# A minibinder at the strands and loops of a Lasiodiplodia AA1-like domain

The target is an AA1-like domain-containing protein from the fungus Lasiodiplodia, and the sequence used may represent just one domain of it. The binding site spans a set of strands and neighbouring loops, along with the target's N-terminal segment.

Target sequence: MHTTSFLTFFGLAVGTLAAPAPQIPADQASDNILPMEVYNLWWTTKNAIHFFVMDRNTNTTATCEAADVQAQQRYDCDTNARFFFNDDNSVLDIEWTWGKDITGSGTVETPLEIWTCVNATAQFEAGCLAGPLDVPFKIVS

The starting design was a 78-residue minibinder: GRRPYEPSPAVEEFMREVEEEYGVEVDIYELEPDAPGAGDLVEVEVRAPDGRVERQRAAKSDLALFPVIAALIVRALQ

All structures and outcomes described here were computed, and none was measured in an experiment.

At the start, the binder's second helix lay across target residues W42, H50, F52, T116, V118, F124 and L129. Its first helix met the target's N-terminal segment around F6 and L7, while its third strand and nearby loops reached the target's Y39 and N40. Each variant was built on, and compared with, the baseline, meaning the best design up to that point.

## The second helix and the loop before it

The replacement F66Y left predicted binding about the same. In the binder's second helix, both phenylalanine and tyrosine rested against the target's Q123 and F124. The added hydroxyl found no hydrogen-bond partner on the target, and the starting design remained the baseline.

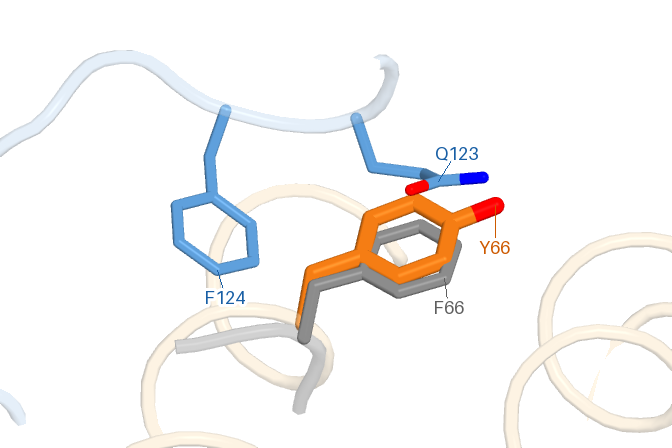
F66Y beside target residues Q123 and F124, with the old side chain in gray, the new one in orange and the target's residues in blue. Here and below, any dashes link polar atoms that lie close in one sampled model; the description keeps to bonds found in a majority of the models.

With A59G, predicted binding was stronger. The binder's A59, in the loop before the second helix, had touched the target's F52 and made a backbone hydrogen bond to its N40. Glycine kept the bond and gave up the F52 contact.

Around it, the binder's L41 reached F52, its D40 met the target's T61, and its Q56 bonded to the backbone of N40, although a salt bridge from binder R57 to target E37 was lost. Removing the methyl group may have given the loop room or flexibility to settle against the target. A59G entered the baseline.

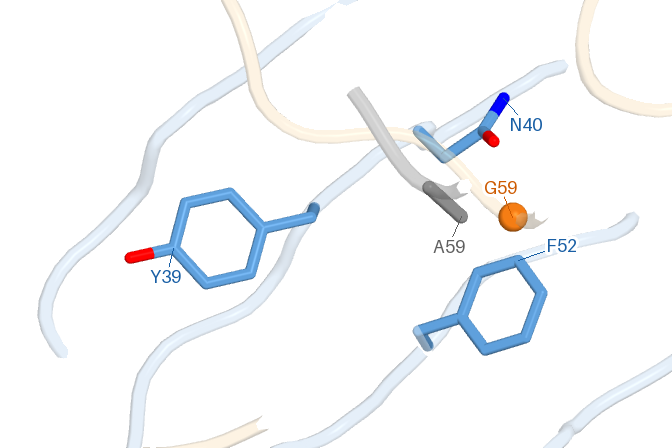
A59G with target residues Y39, N40 and F52.

## The surface around the target's Y39 and N40

Computed binding went down sharply with L41W+A71L. The binder's loop residue L41 had lain against the target's Y39 and F52, whereas tryptophan touched Y39 and M54. In the second helix, leucine at 71 met the same target residues as alanine, T116 and L129.

The binder shifted, and its Q56 lost hydrogen bonds to the target backbone at N40 and G131. Both replacements added bulk, so crowding was plausible, but this variant alone could not show which was responsible. Neither was kept.

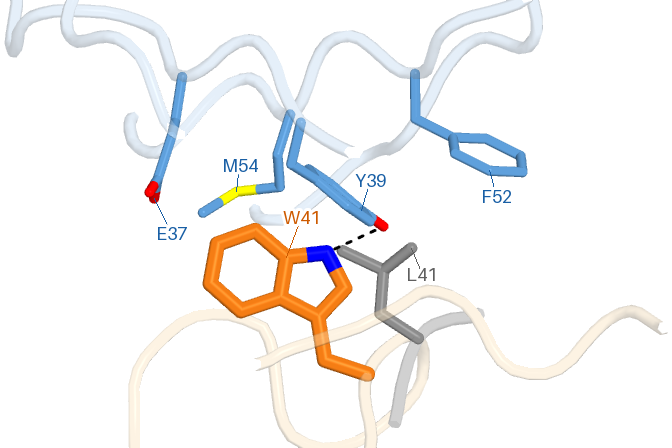
L41W with target residues E37, Y39, F52 and M54.

R57Q+A58E, in the binder's third strand, was expected to hurt considerably. Glutamine at 57 preserved arginine's contact with the target's Y39 and added a hydrogen bond to it. Glutamate at 58 bonded to the target's N40, which alanine had only grazed.

Meanwhile, binder D40 left target T61, and binder Q56 lost its bond to the N40 backbone and its packing against target G131. The pair also swapped a positive charge for a negative one near the target's acidic E37, which may have been unfavorable. New hydrogen bonds did not guarantee a better design, and the baseline stood.

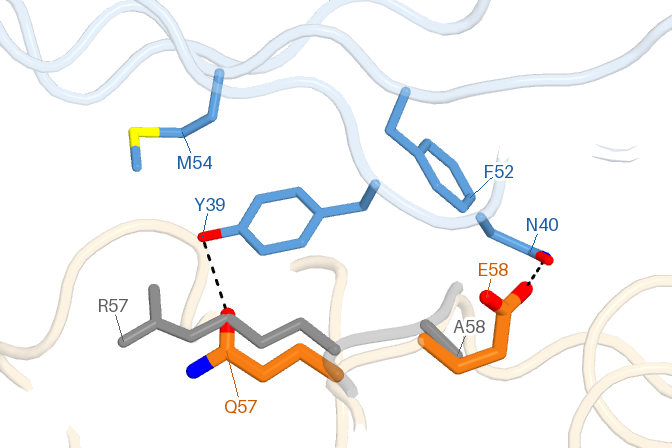
R57Q+A58E with target residues Y39, N40, F52 and M54.

Predicted binding was weaker for G37M+R57Q. The binder's G37, in a loop, had made only glancing contact with the target's M54 and T61. Methionine spread over those residues as well as N59 and T60, and glutamine at 57 again bonded to the target's Y39.

However, binder P36 came away from M54, and binder Q56 lost its bonds to the target backbone. The larger side chain may have displaced its neighbours, though R57Q could equally have contributed. The pair was dropped.

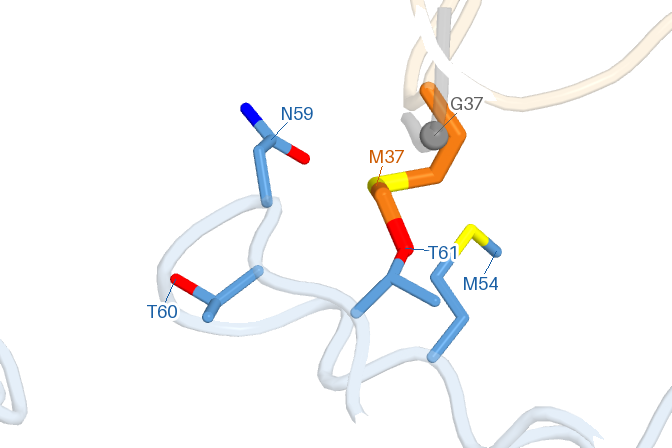
G37M with target residues M54, N59, T60 and T61.

## Along the helices and the third strand

F66H made no appreciable difference to computed binding. Histidine sat against the target's Q123 and F124 just as phenylalanine had, and the binder's P67 also reached F124. This position seemed to accept a smaller, more polar ring without benefiting from it, and F66 stayed.

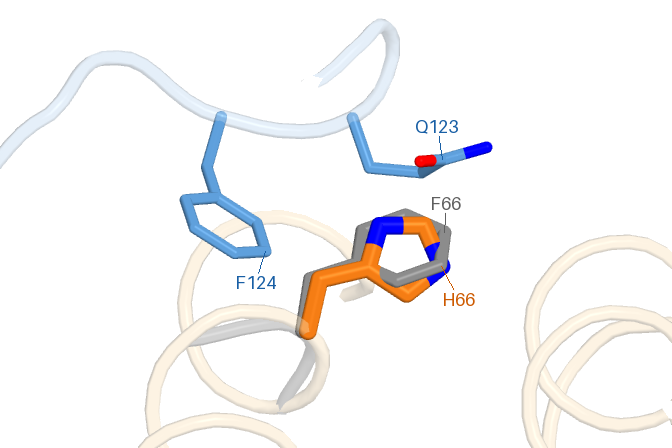
F66H beside target residues Q123 and F124.

For R75V+Q78L, computed binding went down. Near the end of the binder's second helix, R75 had lain against the target's T116 and hydrogen-bonded to both that residue and the backbone of G131. Valine, short and nonpolar, could make neither bond and scarcely reached T116.

Position 78 had no lasting target contact as either glutamine or leucine. Hydrogen bonds appeared elsewhere, while binder Q56 lost contacts with the target's N40, G131 and P132. Losing arginine was the likelier cause, although it was not tested alone, and both original residues were retained.

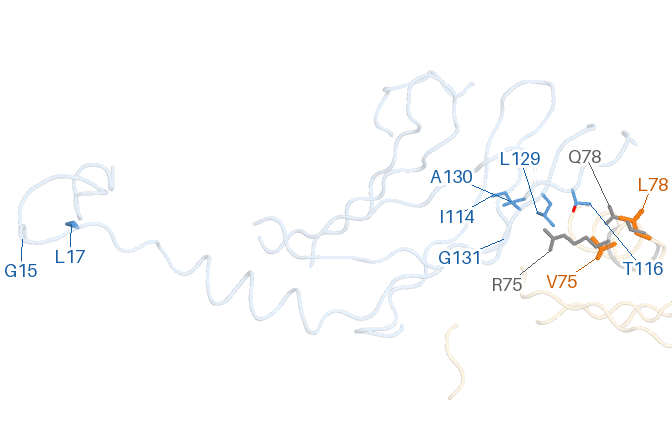
R75V+Q78L with target residues including I114, T116, L129 and G131.

Predicted binding held steady with F14M. In the binder's first helix, phenylalanine had touched the target's F6 and Q123, while methionine touched only F6. Binder P67 picked up target F124. A flexible hydrophobic side chain appeared to be an adequate substitute for the ring, but the baseline did not change.

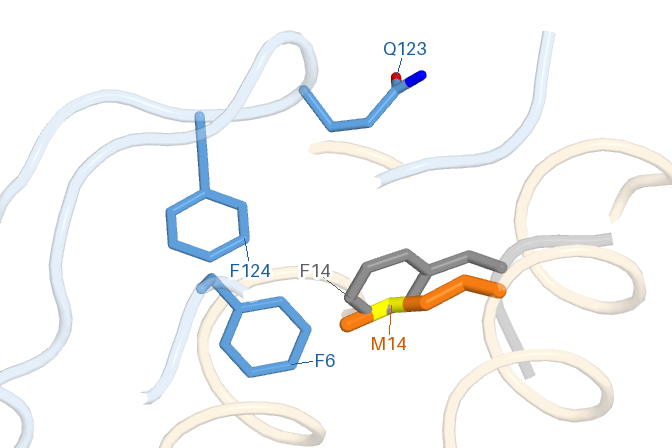
F14M with target residues F6, Q123 and F124.

R57I was likewise expected to have little effect. Isoleucine in the third strand leaned on the target's Y39, as arginine had, suggesting that this contact needed no positive charge. Binder G37 and L41 gained contacts with target N59 and T61 respectively, while binder R75 lost its bond to target G131. The replacement was not adopted.

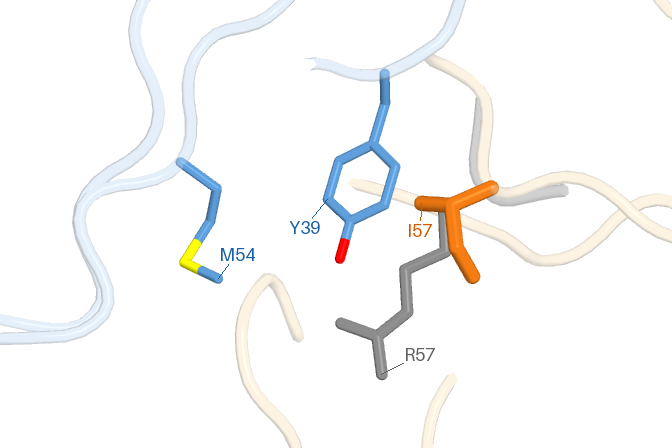
R57I beside target residues Y39 and M54.

## Facing the target's F6, W42 and L129

Y22M+P67I made predicted binding far weaker. In the baseline, Y22 of the binder's first helix had rested on the target's F6 and L7, and P67 of the second helix on its W42. The variant could not be placed on the target with confidence, so its new contacts were unknown. Changing a ring in each helix may have disturbed either the interface or the binder's own shape, and the pair was discarded.

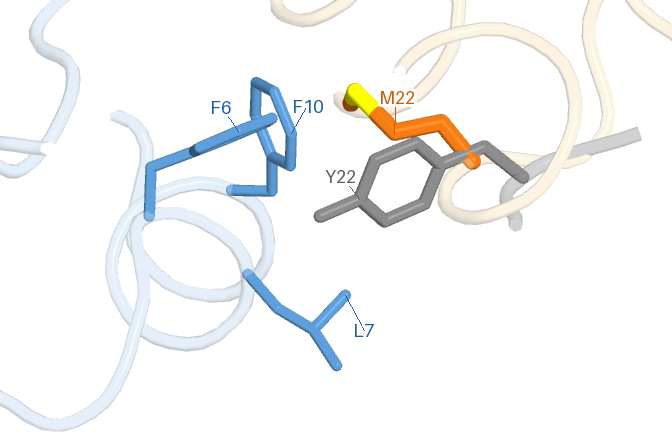
Y22M, with the variant laid onto the earlier design's pose, near target residues F6, L7 and F10.

On its own, P67N was expected to hurt. Asparagine still touched the target's W42, while binder Q56 lost its packing against target G131 and binder G37 gained a backbone bond to target N59. These changes did not clearly explain the result. Proline's compact, rigid ring may have suited the tryptophan surface and the local helix shape better than a polar amide, and it was kept.

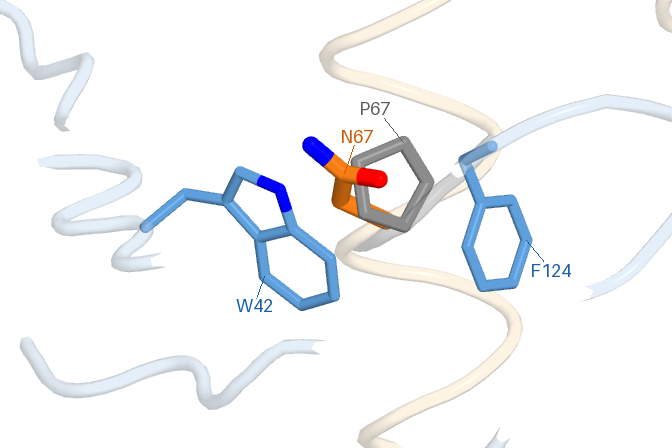
P67N with target residues W42 and F124.

Computed binding fell steeply with D40S+A71Q. Serine at the binder's loop position 40 preserved aspartate's hydrogen bond to the target's T61, and glutamine at 71 still met the target's T116 and L129.

Yet the binder moved. Its R57 gained bonds to the target's E37 and Y39, but its L41 left F52 and its Q56 lost its bonds to the target backbone. A long polar side chain in alanine's place may have pushed the helix aside, though D40S could not be excluded. Neither replacement was carried forward.

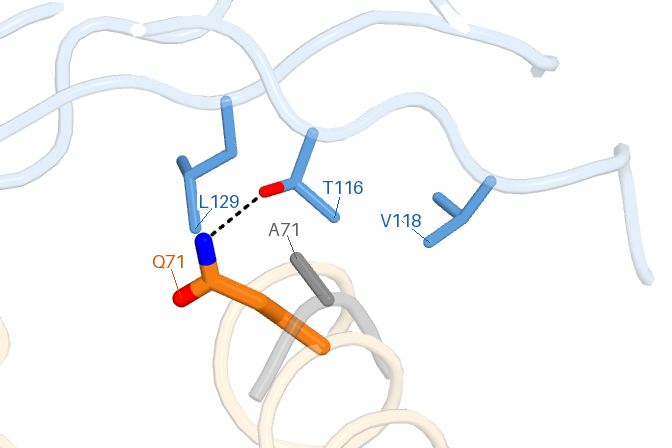
A71Q with target residues T116, V118 and L129.

A70L gave weaker predicted binding. Alanine and leucine at this second-helix position both contacted the target's V118 and F124, but leucine came with a shift in the binder's placement. Binder G37, A64 and P67 all gained contacts, without making up the difference. The space probably suited a methyl group better than a branched chain, so A70 remained.

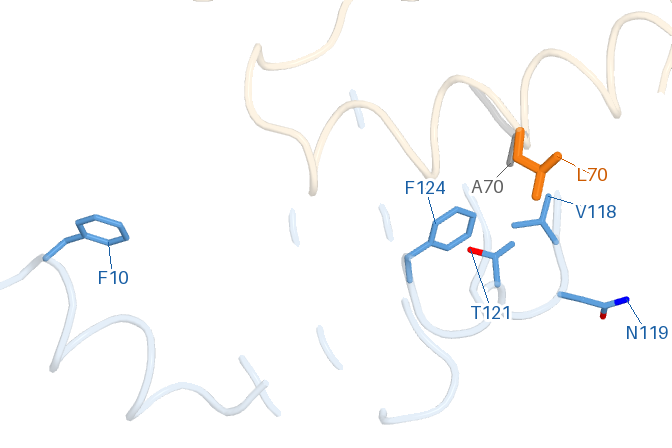
A70L among target residues F10, V118, N119, T121 and F124.

A71L alone was expected to hurt badly. Leucine kept alanine's target partners, T116 and L129, but binder L41 again left target F52, and binder Q56 lost contacts with target N40 and G131. New bonds from binder G37 and R57 did not compensate.

This replacement was therefore sufficient for a large predicted loss without L41W. Since every variant that enlarged position 71 fared poorly, whether the side chain was polar or nonpolar, size was the likely problem. Alanine stayed in the baseline.

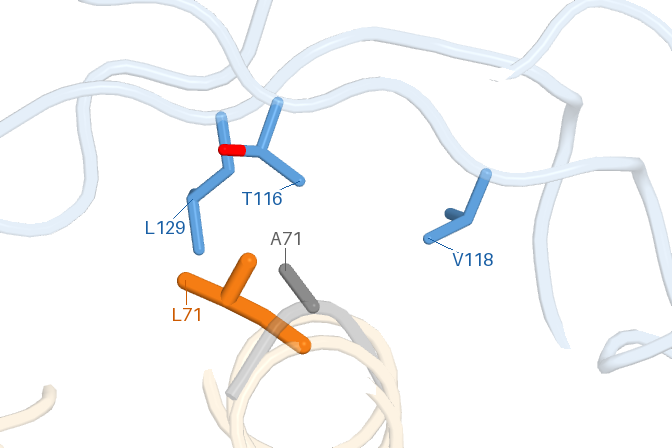
A71L with target residues T116, V118 and L129.

## From the third strand into the second helix

With R57P+A64T, computed binding went up. Proline at binder position 57 maintained the contact with the target's Y39 and added a backbone hydrogen bond to its N40. In the second helix, A64 had only brushed the target's N40 and H50, whereas threonine packed against N40 and F52.

Binder Q56 exchanged its bond to the N40 backbone for one to the side chain and stopped packing against target G131. Binder G37 bonded to target N59, and binder L41 left F52. Proline may have steadied the backbone while threonine filled a small gap, but their contributions could not be separated. Both joined the baseline.

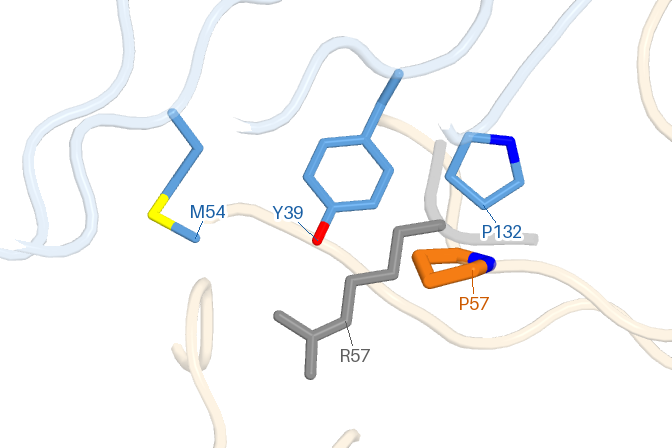
R57P with target residues Y39, M54 and P132.

Tried on this new baseline, F66Y again left predicted binding essentially unchanged. Tyrosine made the same contacts as phenylalanine, with the target's Q123 and F124, so the hydroxyl still had no evident role. F66 was retained.

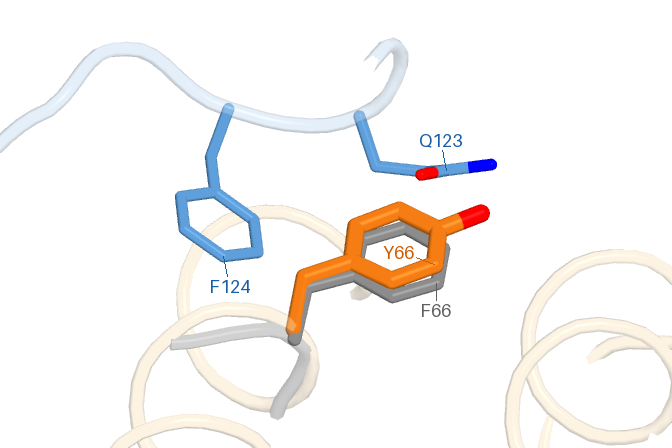
F66Y beside target residues Q123 and F124.

## What the target wants from a binder

The best design overall carried R57P, A59G and A64T. Its predicted binding was stronger than that of the starting design, and its interface was modelled with confidence.

Final sequence: GRRPYEPSPAVEEFMREVEEEYGVEVDIYELEPDAPGAGDLVEVEVRAPDGRVERQPAGKSDLTLFPVIAALIVRALQ

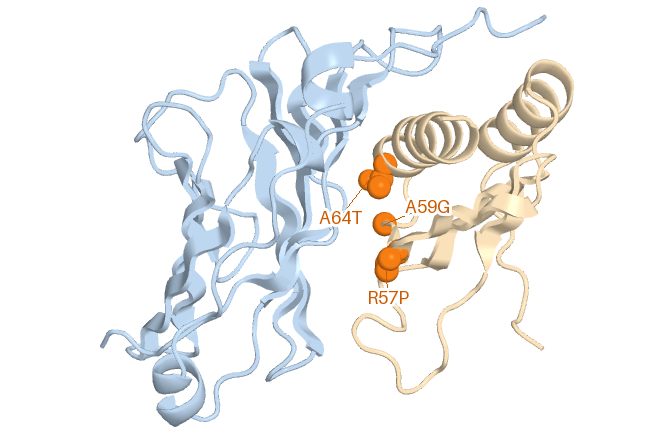
The whole final complex, with the target in pale blue, the binder in pale orange and the side chains that differ from the start as orange spheres.

The predictions favor a second helix that lies close to the target. That means alanine at binder position 70, against the target's V118 and F124, and especially at 71, against T116 and L129. Proline is preferred at 67, over the target's W42. A long hydrogen-bond donor at 75 and a ring at 22, facing the target's F6 and L7, are worth keeping, although both were replaced only in pairs.

Around the target's Y39, N40 and F52, the predictions favor glycine at binder position 59, and proline at 57 combined with threonine at 64. Binder Q56 also hydrogen-bonds in this region. There is more freedom at 66, where phenylalanine, tyrosine and histidine fared alike, and at 14, where methionine matched phenylalanine.

The clearest thing to avoid is extra bulk at binder positions 70 and 71, followed by a polar amide at 67. Large side chains at 37 and 41, glutamine at 57 and glutamate at 58 call for caution, though the evidence came only from paired replacements. On this target, the models favor a close fit over simply adding contacts.